Design review of a minibinder against a Pseudomonadaceae DUF4376 protein

The binder covers a mostly helical surface of a DUF4376 domain-containing protein from Pseudomonadaceae. A long target helix presents alanines, leucines and a phenylalanine among charged side chains, and a helix and loop near the C-terminus lie alongside. The starting binder has 74 residues and three helices.

Target sequence: MNIDFSKIITASDKQAKQEQALRDAFKLARAAAVKAITVTTASGQVFDGDETSQGRMARAILGLESAGDGATVRWVLHDNTSVDVGAPELREALALAGQAQADLWVQPQG

Starting binder: SSEELVAAAVTILIAYATLRRRYGRRLPINYETISGVRRFLADLRRMLDEIGDDSEEARKARRAIDRMEELLNQ

Co-folded model of the target and the binder:
Amino acid sequence: MNIDFSKIITASDKQAKQEQALRDAFKLARAAAVKAITVTTASGQVFDGDETSQGRMARAILGLESAGDGATVRWVLHDNTSVDVGAPELREALALAGQAQADLWVQPQG
Amino acid sequence: SSEELVAAAVTILIAYATLRRRYGRRLPINYETISGVRRFLADLRRMLDEIGDDSEEARKARRAIDRMEELLNQ
């Protein structure tokens, strides 16, 4: 029985290289998709949902909860208009953005 | 080329995120291996077929899936 070791090594090298290229491509693709996240709440308002915006949402929610019911904060929407928003809408936007980002991660089977 | 692979991957991930958000459909994603990617592409194509969305977005996603399968078969 004669196994062509040069073909086996070459095929193994090709597969390893291709798998690295796939990982690199999807890593770049995930980063691009995260930066472009926008979300639309039930009100119809469109929020930036990238990681920086998510952090700002989380901090704003904490401040609004300390200020009591009905408190609002000025927020710049994706189209650069400014609106007053309360904690419930910011929580909705943050949840939507976090889920959009989570959808882009590798999920193990089983 | 690696640039073509990235372009297809971007289109595919954005399409999946849109389908998940719009239709509540979830797929296992593993792009660490060739077999994981092939499974993800097959599942995503099946989802597009089941939904029956004939939009330009859905057609773009199908072309990106086809392109990635071509690149994987080289």

All structures and effects here come from comparing computed models, and none is measured. Each step mutates the baseline, meaning the best binder so far, and its mutations carry forward only where stated.

Step 1 is V10M+T33K+R39S. Binder Val10 rests on target Ala29, Thr33 grazes target Glu19, and Arg39 has no steady partner. The modelled interface holds level. Met10 reaches further, to target Ala32 and Ala33, while the salt bridge to target Asp103 passes from binder Arg20 to Arg21. There seems to be room for a longer side chain at position 10.

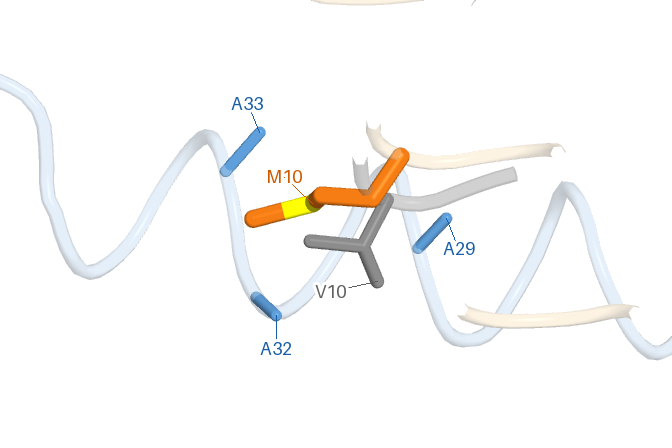
V10M beside target Ala29, Ala32 and Ala33, with the old side chain gray, the new one orange and target residues blue. Dashes in these pictures mark polar contacts in a single prediction; a bond that most other predictions lack is treated as absent in the text.

Step 2 tries Y31F+I34P+D53E. Binder Tyr31 touches target Phe26 and Val106 and hydrogen-bonds to the Leu104 backbone. Binder Ile34 meets target Gln18, Glu19 and Leu22, while Asp53 contacts nothing steadily. The prediction is about the same. The pose shifts, with Phe31 against target Phe26, Lys27 and Arg30 and the Pro34 backbone bonded to target Arg23, so new contacts may offset the lost ones.

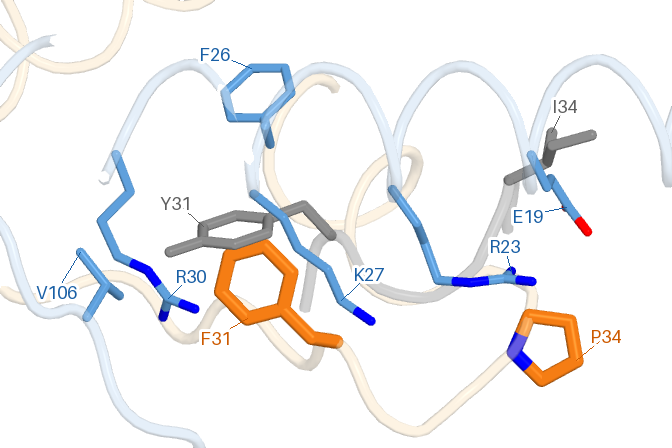
Y31F and I34P near target Arg23, Phe26 and Arg30, with the old binder laid onto the new pose.

Step 3, A9W+Y31E+E32T, replaces binder Ala9, which lies on target Ala25 and Phe26, together with Tyr31 and Glu32, the latter salt-bridged to target Arg23. The set is expected neither to help nor to hurt. Trp9 adds target Ala29, Glu31 still touches target Phe26, and Thr32 keeps a backbone hydrogen bond to target Arg23. The tryptophan's extra packing may compensate for lost polar contacts.

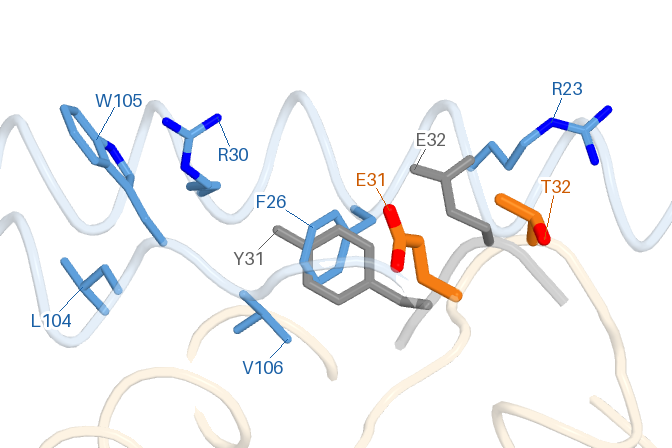
Y31E and E32T with target Arg23, Phe26, Leu104 and Val106.

In step 4, A9G+L13S+R26V, binder Ala9 changes along with Leu13, which covers target Phe26, Ala29 and Arg30, and Arg26, which brushes target Gln99. The modelled interface deteriorates. Gly9 and Ser13 hardly reach the target, and Val26 has no steady contact. Lost nonpolar packing around target Phe26 is a likely cause, and glycine may also loosen the binder's first helix.

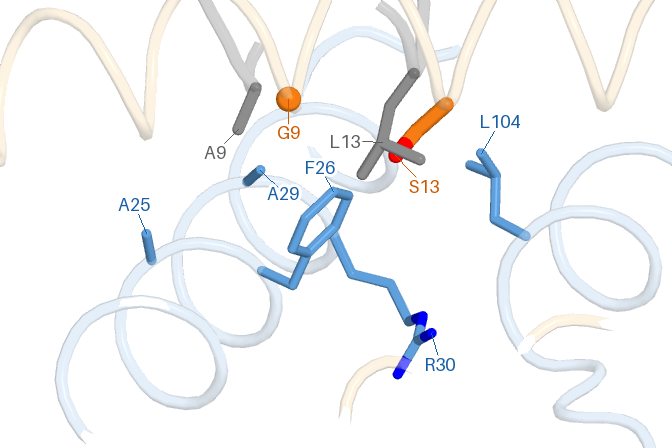
L13S and A9G opposite target Ala25, Phe26, Ala29 and Arg30.

Step 5 makes P28D+E32D in the binder's loop, where Pro28 touches target Gln109 and Glu32 pairs with target Arg23. The model shows no real change. The proline contact and the salt bridge disappear, while Asp32 retains the backbone hydrogen bond. Neither lost contact appears essential.

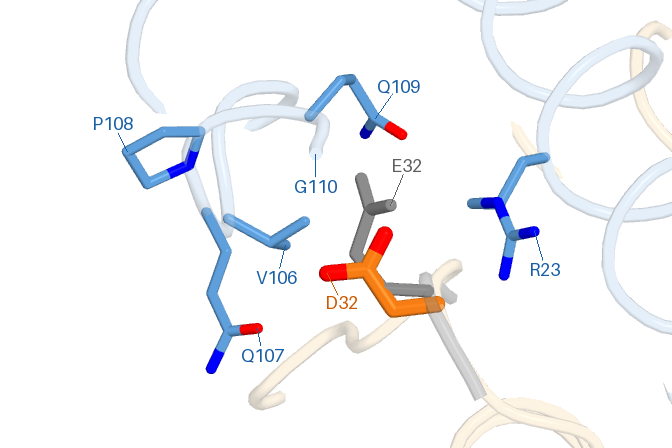
E32D with target Arg23 and the stretch from Val106 to Gly110.

Step 6 is I34L+R39N. Binder Ile34 sits against target Gln18, Glu19 and Leu22, and Arg39 is unengaged. The modelled interface stays much as it is. Leu34 keeps the same partners and the backbone bond to target Glu19, suggesting that this site accepts differently shaped aliphatic side chains.

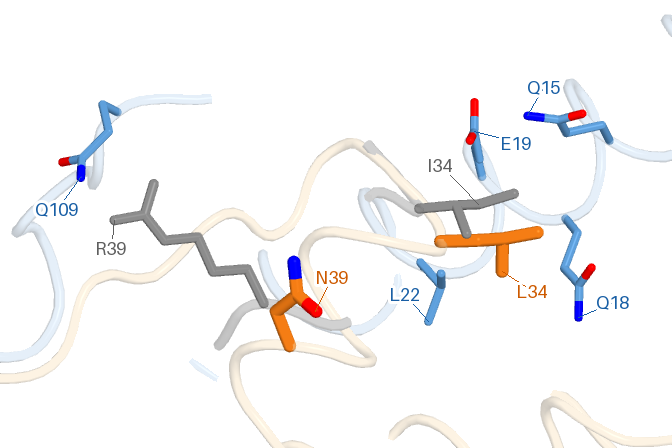
I34L and R39N with target Gln18, Glu19 and Leu22.

Step 7 combines L5W+Y31L+L72Q. Binder Leu5 and Leu72 both lean on target Leu22, Leu5 also covers target Ala21 and Ala25, and Tyr31 spans target Phe26 and Val106. These mutations are expected to hurt. Trp5 retains only target Leu22, Leu31 only target Phe26, and Gln72 only its backbone bond to target Gln18. Thinner packing probably matters, though no single mutation can be blamed.

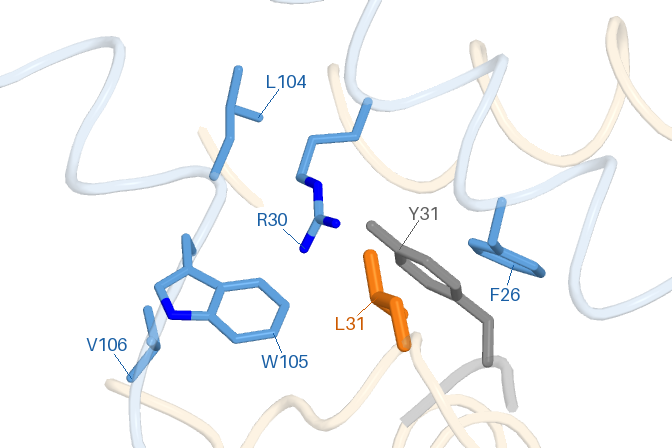
Y31L near target Phe26, Arg30, Leu104 and Val106.

Step 8, A9R+Y31Q, alters the binder alanine and tyrosine that both contact target Phe26. The modelled interface deteriorates sharply. The binder can no longer be placed reliably, so there are no new contacts to read. A plausible cause is arginine's charge arriving on the nonpolar patch at target Ala25 and Phe26.

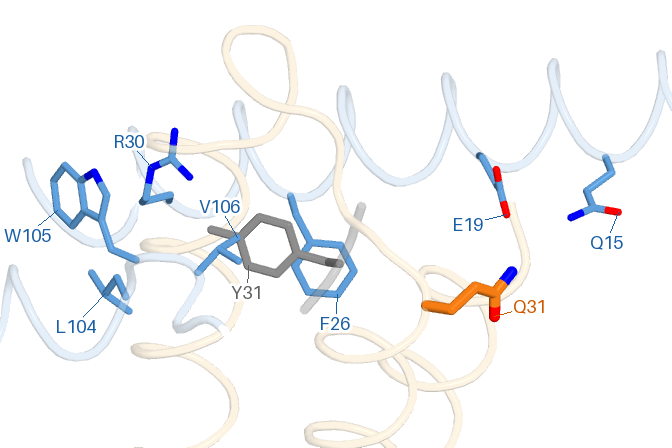
Y31Q near target Phe26, Arg30 and Val106, with the variant laid onto the earlier design's pose.

Step 9 introduces R20S+R39Q. Binder Arg20 forms a salt bridge with target Asp103, whereas Arg39 has no lasting contact. The modelled interface improves, and this design becomes the baseline. Neither new residue engages the target steadily, but binder Val10 gains target Ala32, and binder Ile14 gains target Ala33 and Ala36. Removing the long arginine at position 20 may let the first helix settle onto these alanines, although the mutations are not tested separately.

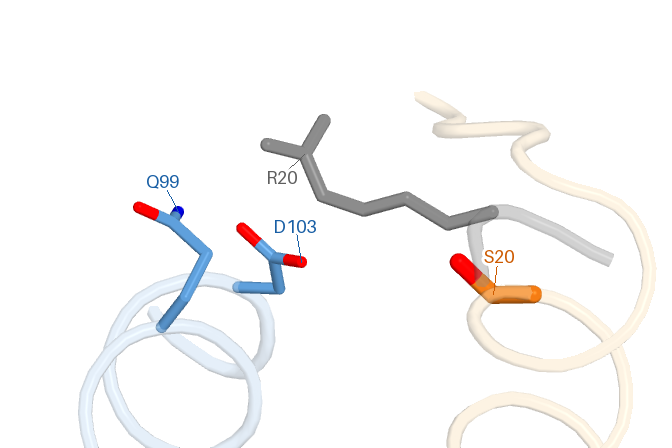
R20S beside target Gln99 and Asp103.

Step 10 is S1Q+A17G+I34V. Binder Ser1 is free of the target, Ala17 skims target Leu104, and Ile34 now rests on target Gln18 and Glu19. The combination is expected to help, and all three mutations join the baseline. Val34 keeps those partners and recovers target Leu22, while Gln1 and Gly17 make no steady contact. Smaller residues at 17 and 34 may allow a closer fit.

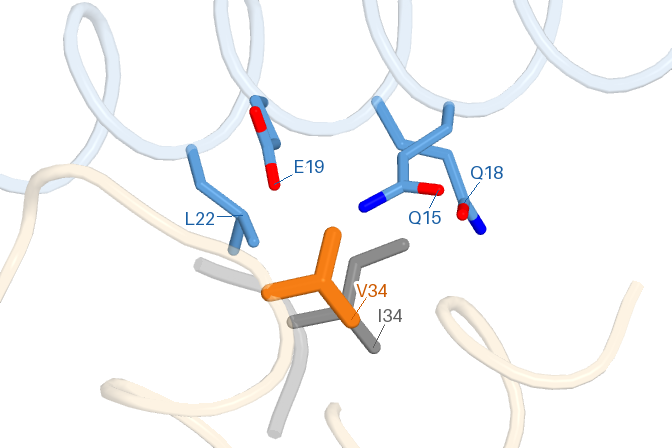
I34V among target Gln15, Gln18, Glu19 and Leu22.

Step 11 applies L13V+Y16N+Y31V. Binder Leu13 and Tyr31 share target Phe26, and Tyr16 just reaches target Asp103. Here the modelled interface deteriorates. Val13 touches target Phe26 and Leu104 but gives up Ala29 and Arg30, Val31 lacks the tyrosine's hydrogen bond, and Asn16 has no partner. Contacts with target Ala32 and Ala36 also go, suggesting a less well seated first helix.

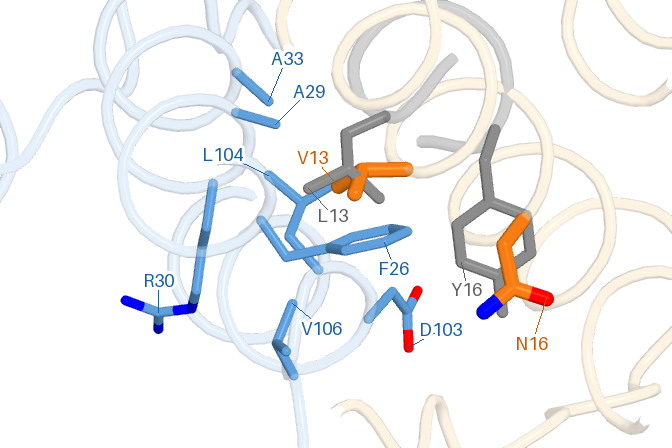
L13V and Y16N with target Phe26, Ala29, Arg30, Asp103 and Leu104.

In step 12, A9R+I29Q+L71V, binder Ala9 starts on target Ala25 and Phe26, Ile29 on target Val106, and Leu71 at the edge of target Gln18. The set is expected to hurt badly. No dependable pose emerges, as in step 8. The shared A9R points toward a poorly tolerated charge, since bulky tryptophan is accommodated there in step 3.

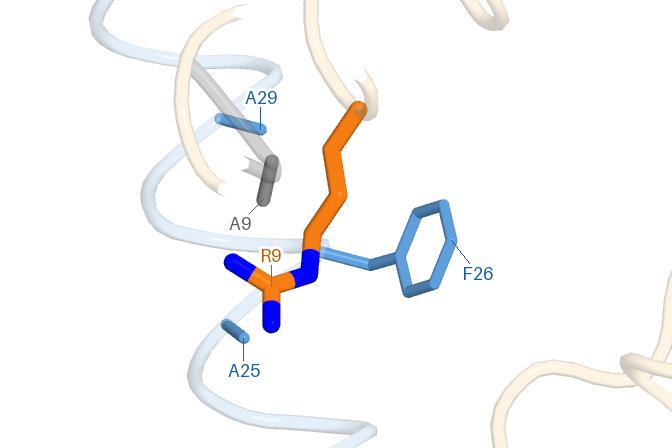
A9R facing target Ala25, Phe26 and Ala29.

Step 13 tests A9L+I29V+Y31Q, at binder residues that between them cover target Ala25, Phe26 and Val106. The result is a deterioration of the modelled interface. Leu9 and Val29 keep their predecessors' partners. Gln31 stays on target Phe26 and bonds to Arg30 but loses Val106 and Leu104. Binder Met68 also leaves target Phe26, and binder Glu32 loses its backbone bond to target Arg23, so the cost may be spread across the site.

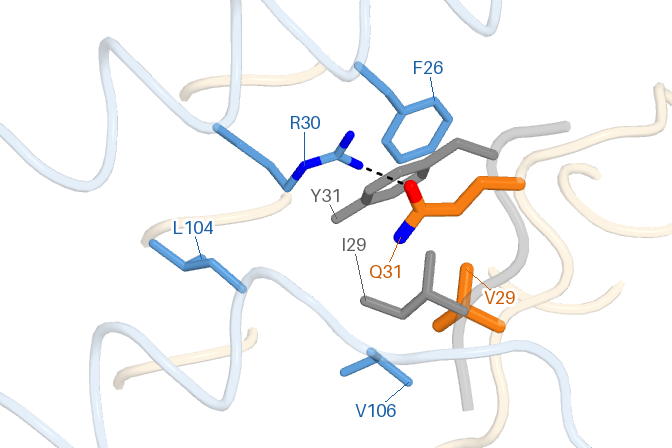
Y31Q and I29V with target Phe26, Arg30, Leu104 and Val106.

Step 14 is R21V+S35E+M47F. Binder Arg21 touches target Ala100, while Ser35 and Met47 have no steady target contact. The modelled interface improves, making this the new baseline. Val21 nestles against target Leu96, Gln99 and Ala100. Binder Tyr16 and Ser20 now engage target Asp103, and binder Leu13 adds target Leu104. Valine probably suits this largely nonpolar patch, though Glu35 and Phe47, still off the interface, could act through the binder's fold.

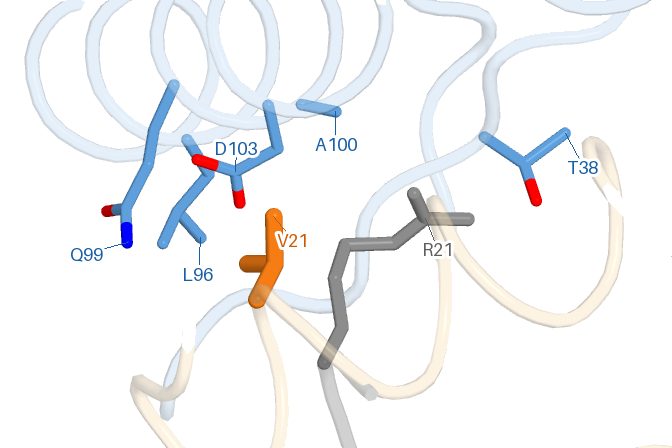
R21V beside target Leu96, Gln99, Ala100 and Asp103.

Step 15 makes T11L+V21E+T33S. Binder Val21 occupies the patch around target Leu96, Thr33 rests on target Glu19, and Thr11 has no partner. Together the mutations are expected to hurt. Glu21 hydrogen-bonds to the backbone of target Thr40 instead, Ser33 scarcely meets the target, and binder Tyr16 and Ser20 release target Asp103. A carboxylate seems a poor substitute for valine's packing.

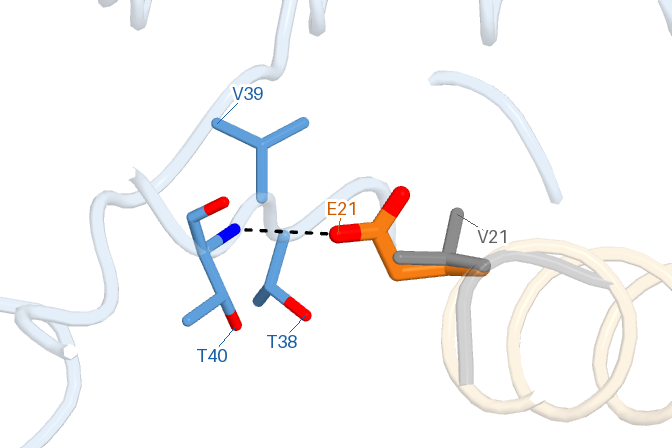
V21E near target Thr38, Val39 and Thr40, with the old binder laid onto the new pose.

Step 16 brings G17R+V21A+E32D. Binder Gly17 lies just within reach of target Ala100 and Leu104, Val21 covers the target Leu96 patch, and Glu32 pairs with target Arg23. The modelled interface deteriorates severely. Arg17 reaches target Ala100 and the Thr38 backbone, Ala21 loses contact, and Asp32 drops the salt bridge. Because E32D is tolerated in step 5, crowding at 17 or lost packing at 21 is the likelier cause.

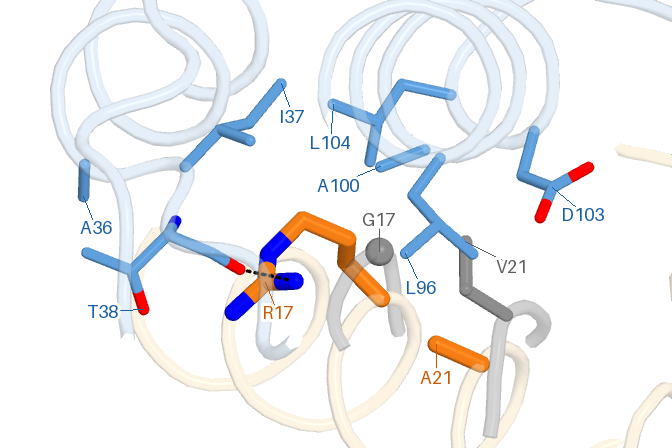
G17R and V21A with target Thr38, Leu96, Ala100 and Leu104.

Step 17 is L13T+L27M. Binder Leu13 now spans target Phe26, Ala29, Arg30 and Leu104, while Leu27 has no regular contact. This pair is expected to hurt. Thr13 touches only target Ala29 and Ala33, and Met27 grazes target Val106. Like serine and valine, threonine is probably too short to fill the space leucine occupies.

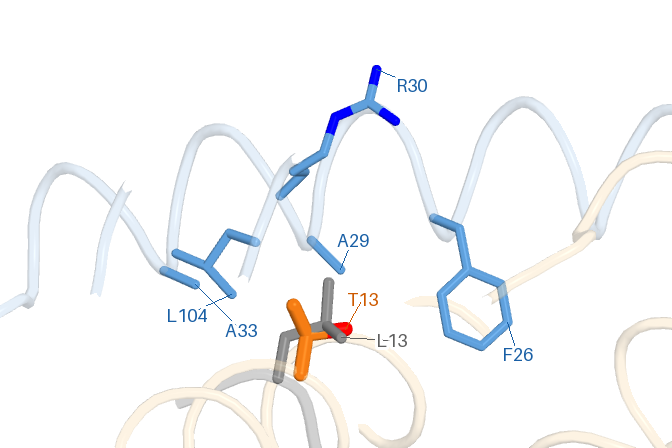
L13T among target Phe26, Ala29, Arg30, Ala33 and Leu104.

Step 18 tries S20K+R26K+P28W. Binder Ser20 hydrogen-bonds to target Asp103, binder Arg26 forms a salt bridge with it and touches target Ala102, and Pro28 is now unengaged. A large deterioration of the modelled interface follows. Lys20 takes over the salt bridge, Lys26 moves to target Val106, and Trp28 lies along target Val106 to Gln109. Binder Leu13 loses target Leu104 and binder Val21 loses target Leu96, so the new contacts may come at the expense of the first helix's fit.

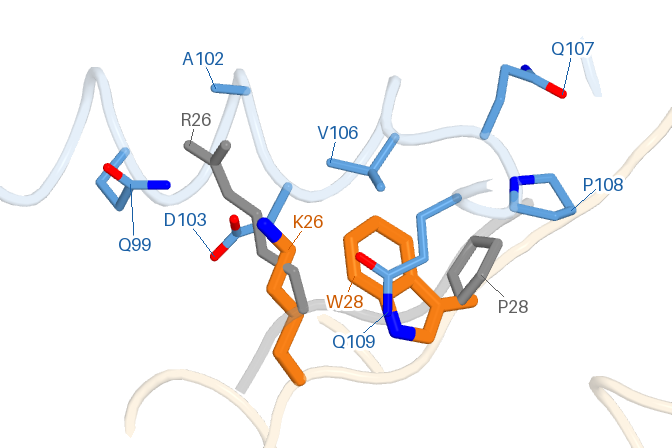
R26K and P28W with target Ala102, Asp103 and Val106 to Gln109.

Step 19 combines A9Q+Y31N+E32D. Binder Ala9 and Tyr31 touch target Phe26, the tyrosine now bonds to target Arg30, and Glu32 pairs with target Arg23. The modelled interface deteriorates. Gln9 and Asn31 still meet target Phe26, but the Arg30 bond and Arg23 salt bridge vanish, and binder Val37 and Met68 come off the ring. Polar amides may disturb the nonpolar cluster around it.

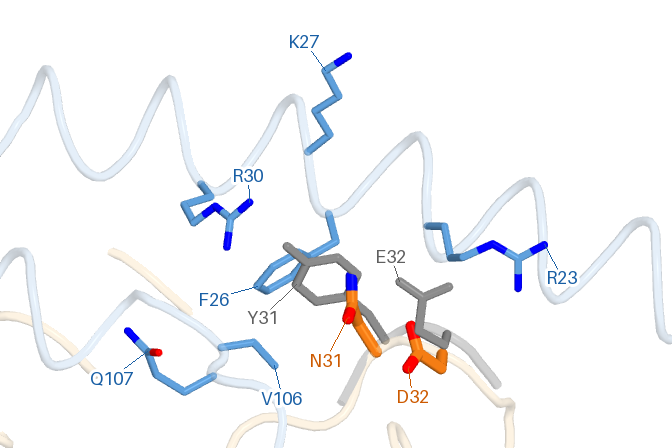
Y31N and E32D near target Arg23, Phe26 and Arg30.

The best design overall is the one from step 14, carrying S1Q+A17G+R20S+R21V+I34V+S35E+R39Q+M47F. Its interface is predicted with confidence and is greatly improved over the starting model.

Final binder: QSEELVAAAVTILIAYGTLSVRYGRRLPINYETVEGVRQFLADLRRFLDEIGDDSEEARKARRAIDRMEELLNQ

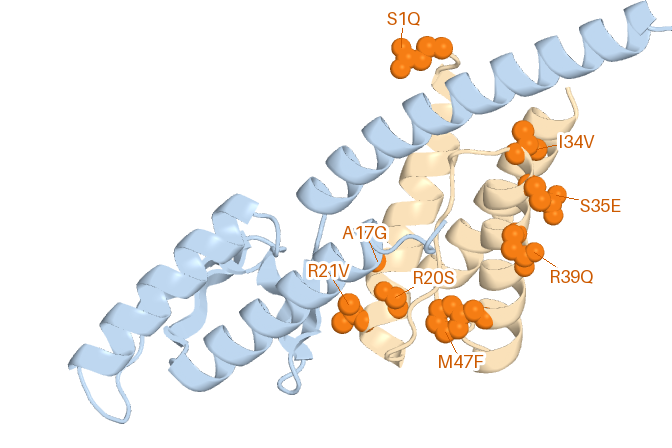
The whole final complex, with the target pale blue, the binder pale orange and side chains that differ from the start as orange spheres.

The predictions favor a binder that surrounds target Leu22 and Phe26 with nonpolar side chains. Binder Leu5, Val34, Val37 and Leu72 cover the leucine, and binder Ala9, Leu13, Tyr31, Val37 and Met68 cover the phenylalanine. Binder Val6, Val10 and Ile14 follow the target's row of alanines. Toward the target's C-terminal helix, the favored binder has small residues at 17 and 20, valine at 21 for the Leu96 patch, and Arg26 paired with target Asp103.

Binder position 34 accepts several nonpolar residues, and the salt bridge from position 32 appears optional. Tyrosine is the safest choice at 31, although phenylalanine and glutamate each occur in a neutral step. The models argue against arginine at 9, shorter side chains at 13, long basic residues at 17 or 20, and glutamate or alanine at 21. Since every step changes several residues, each of these preferences remains an inference about predicted binding.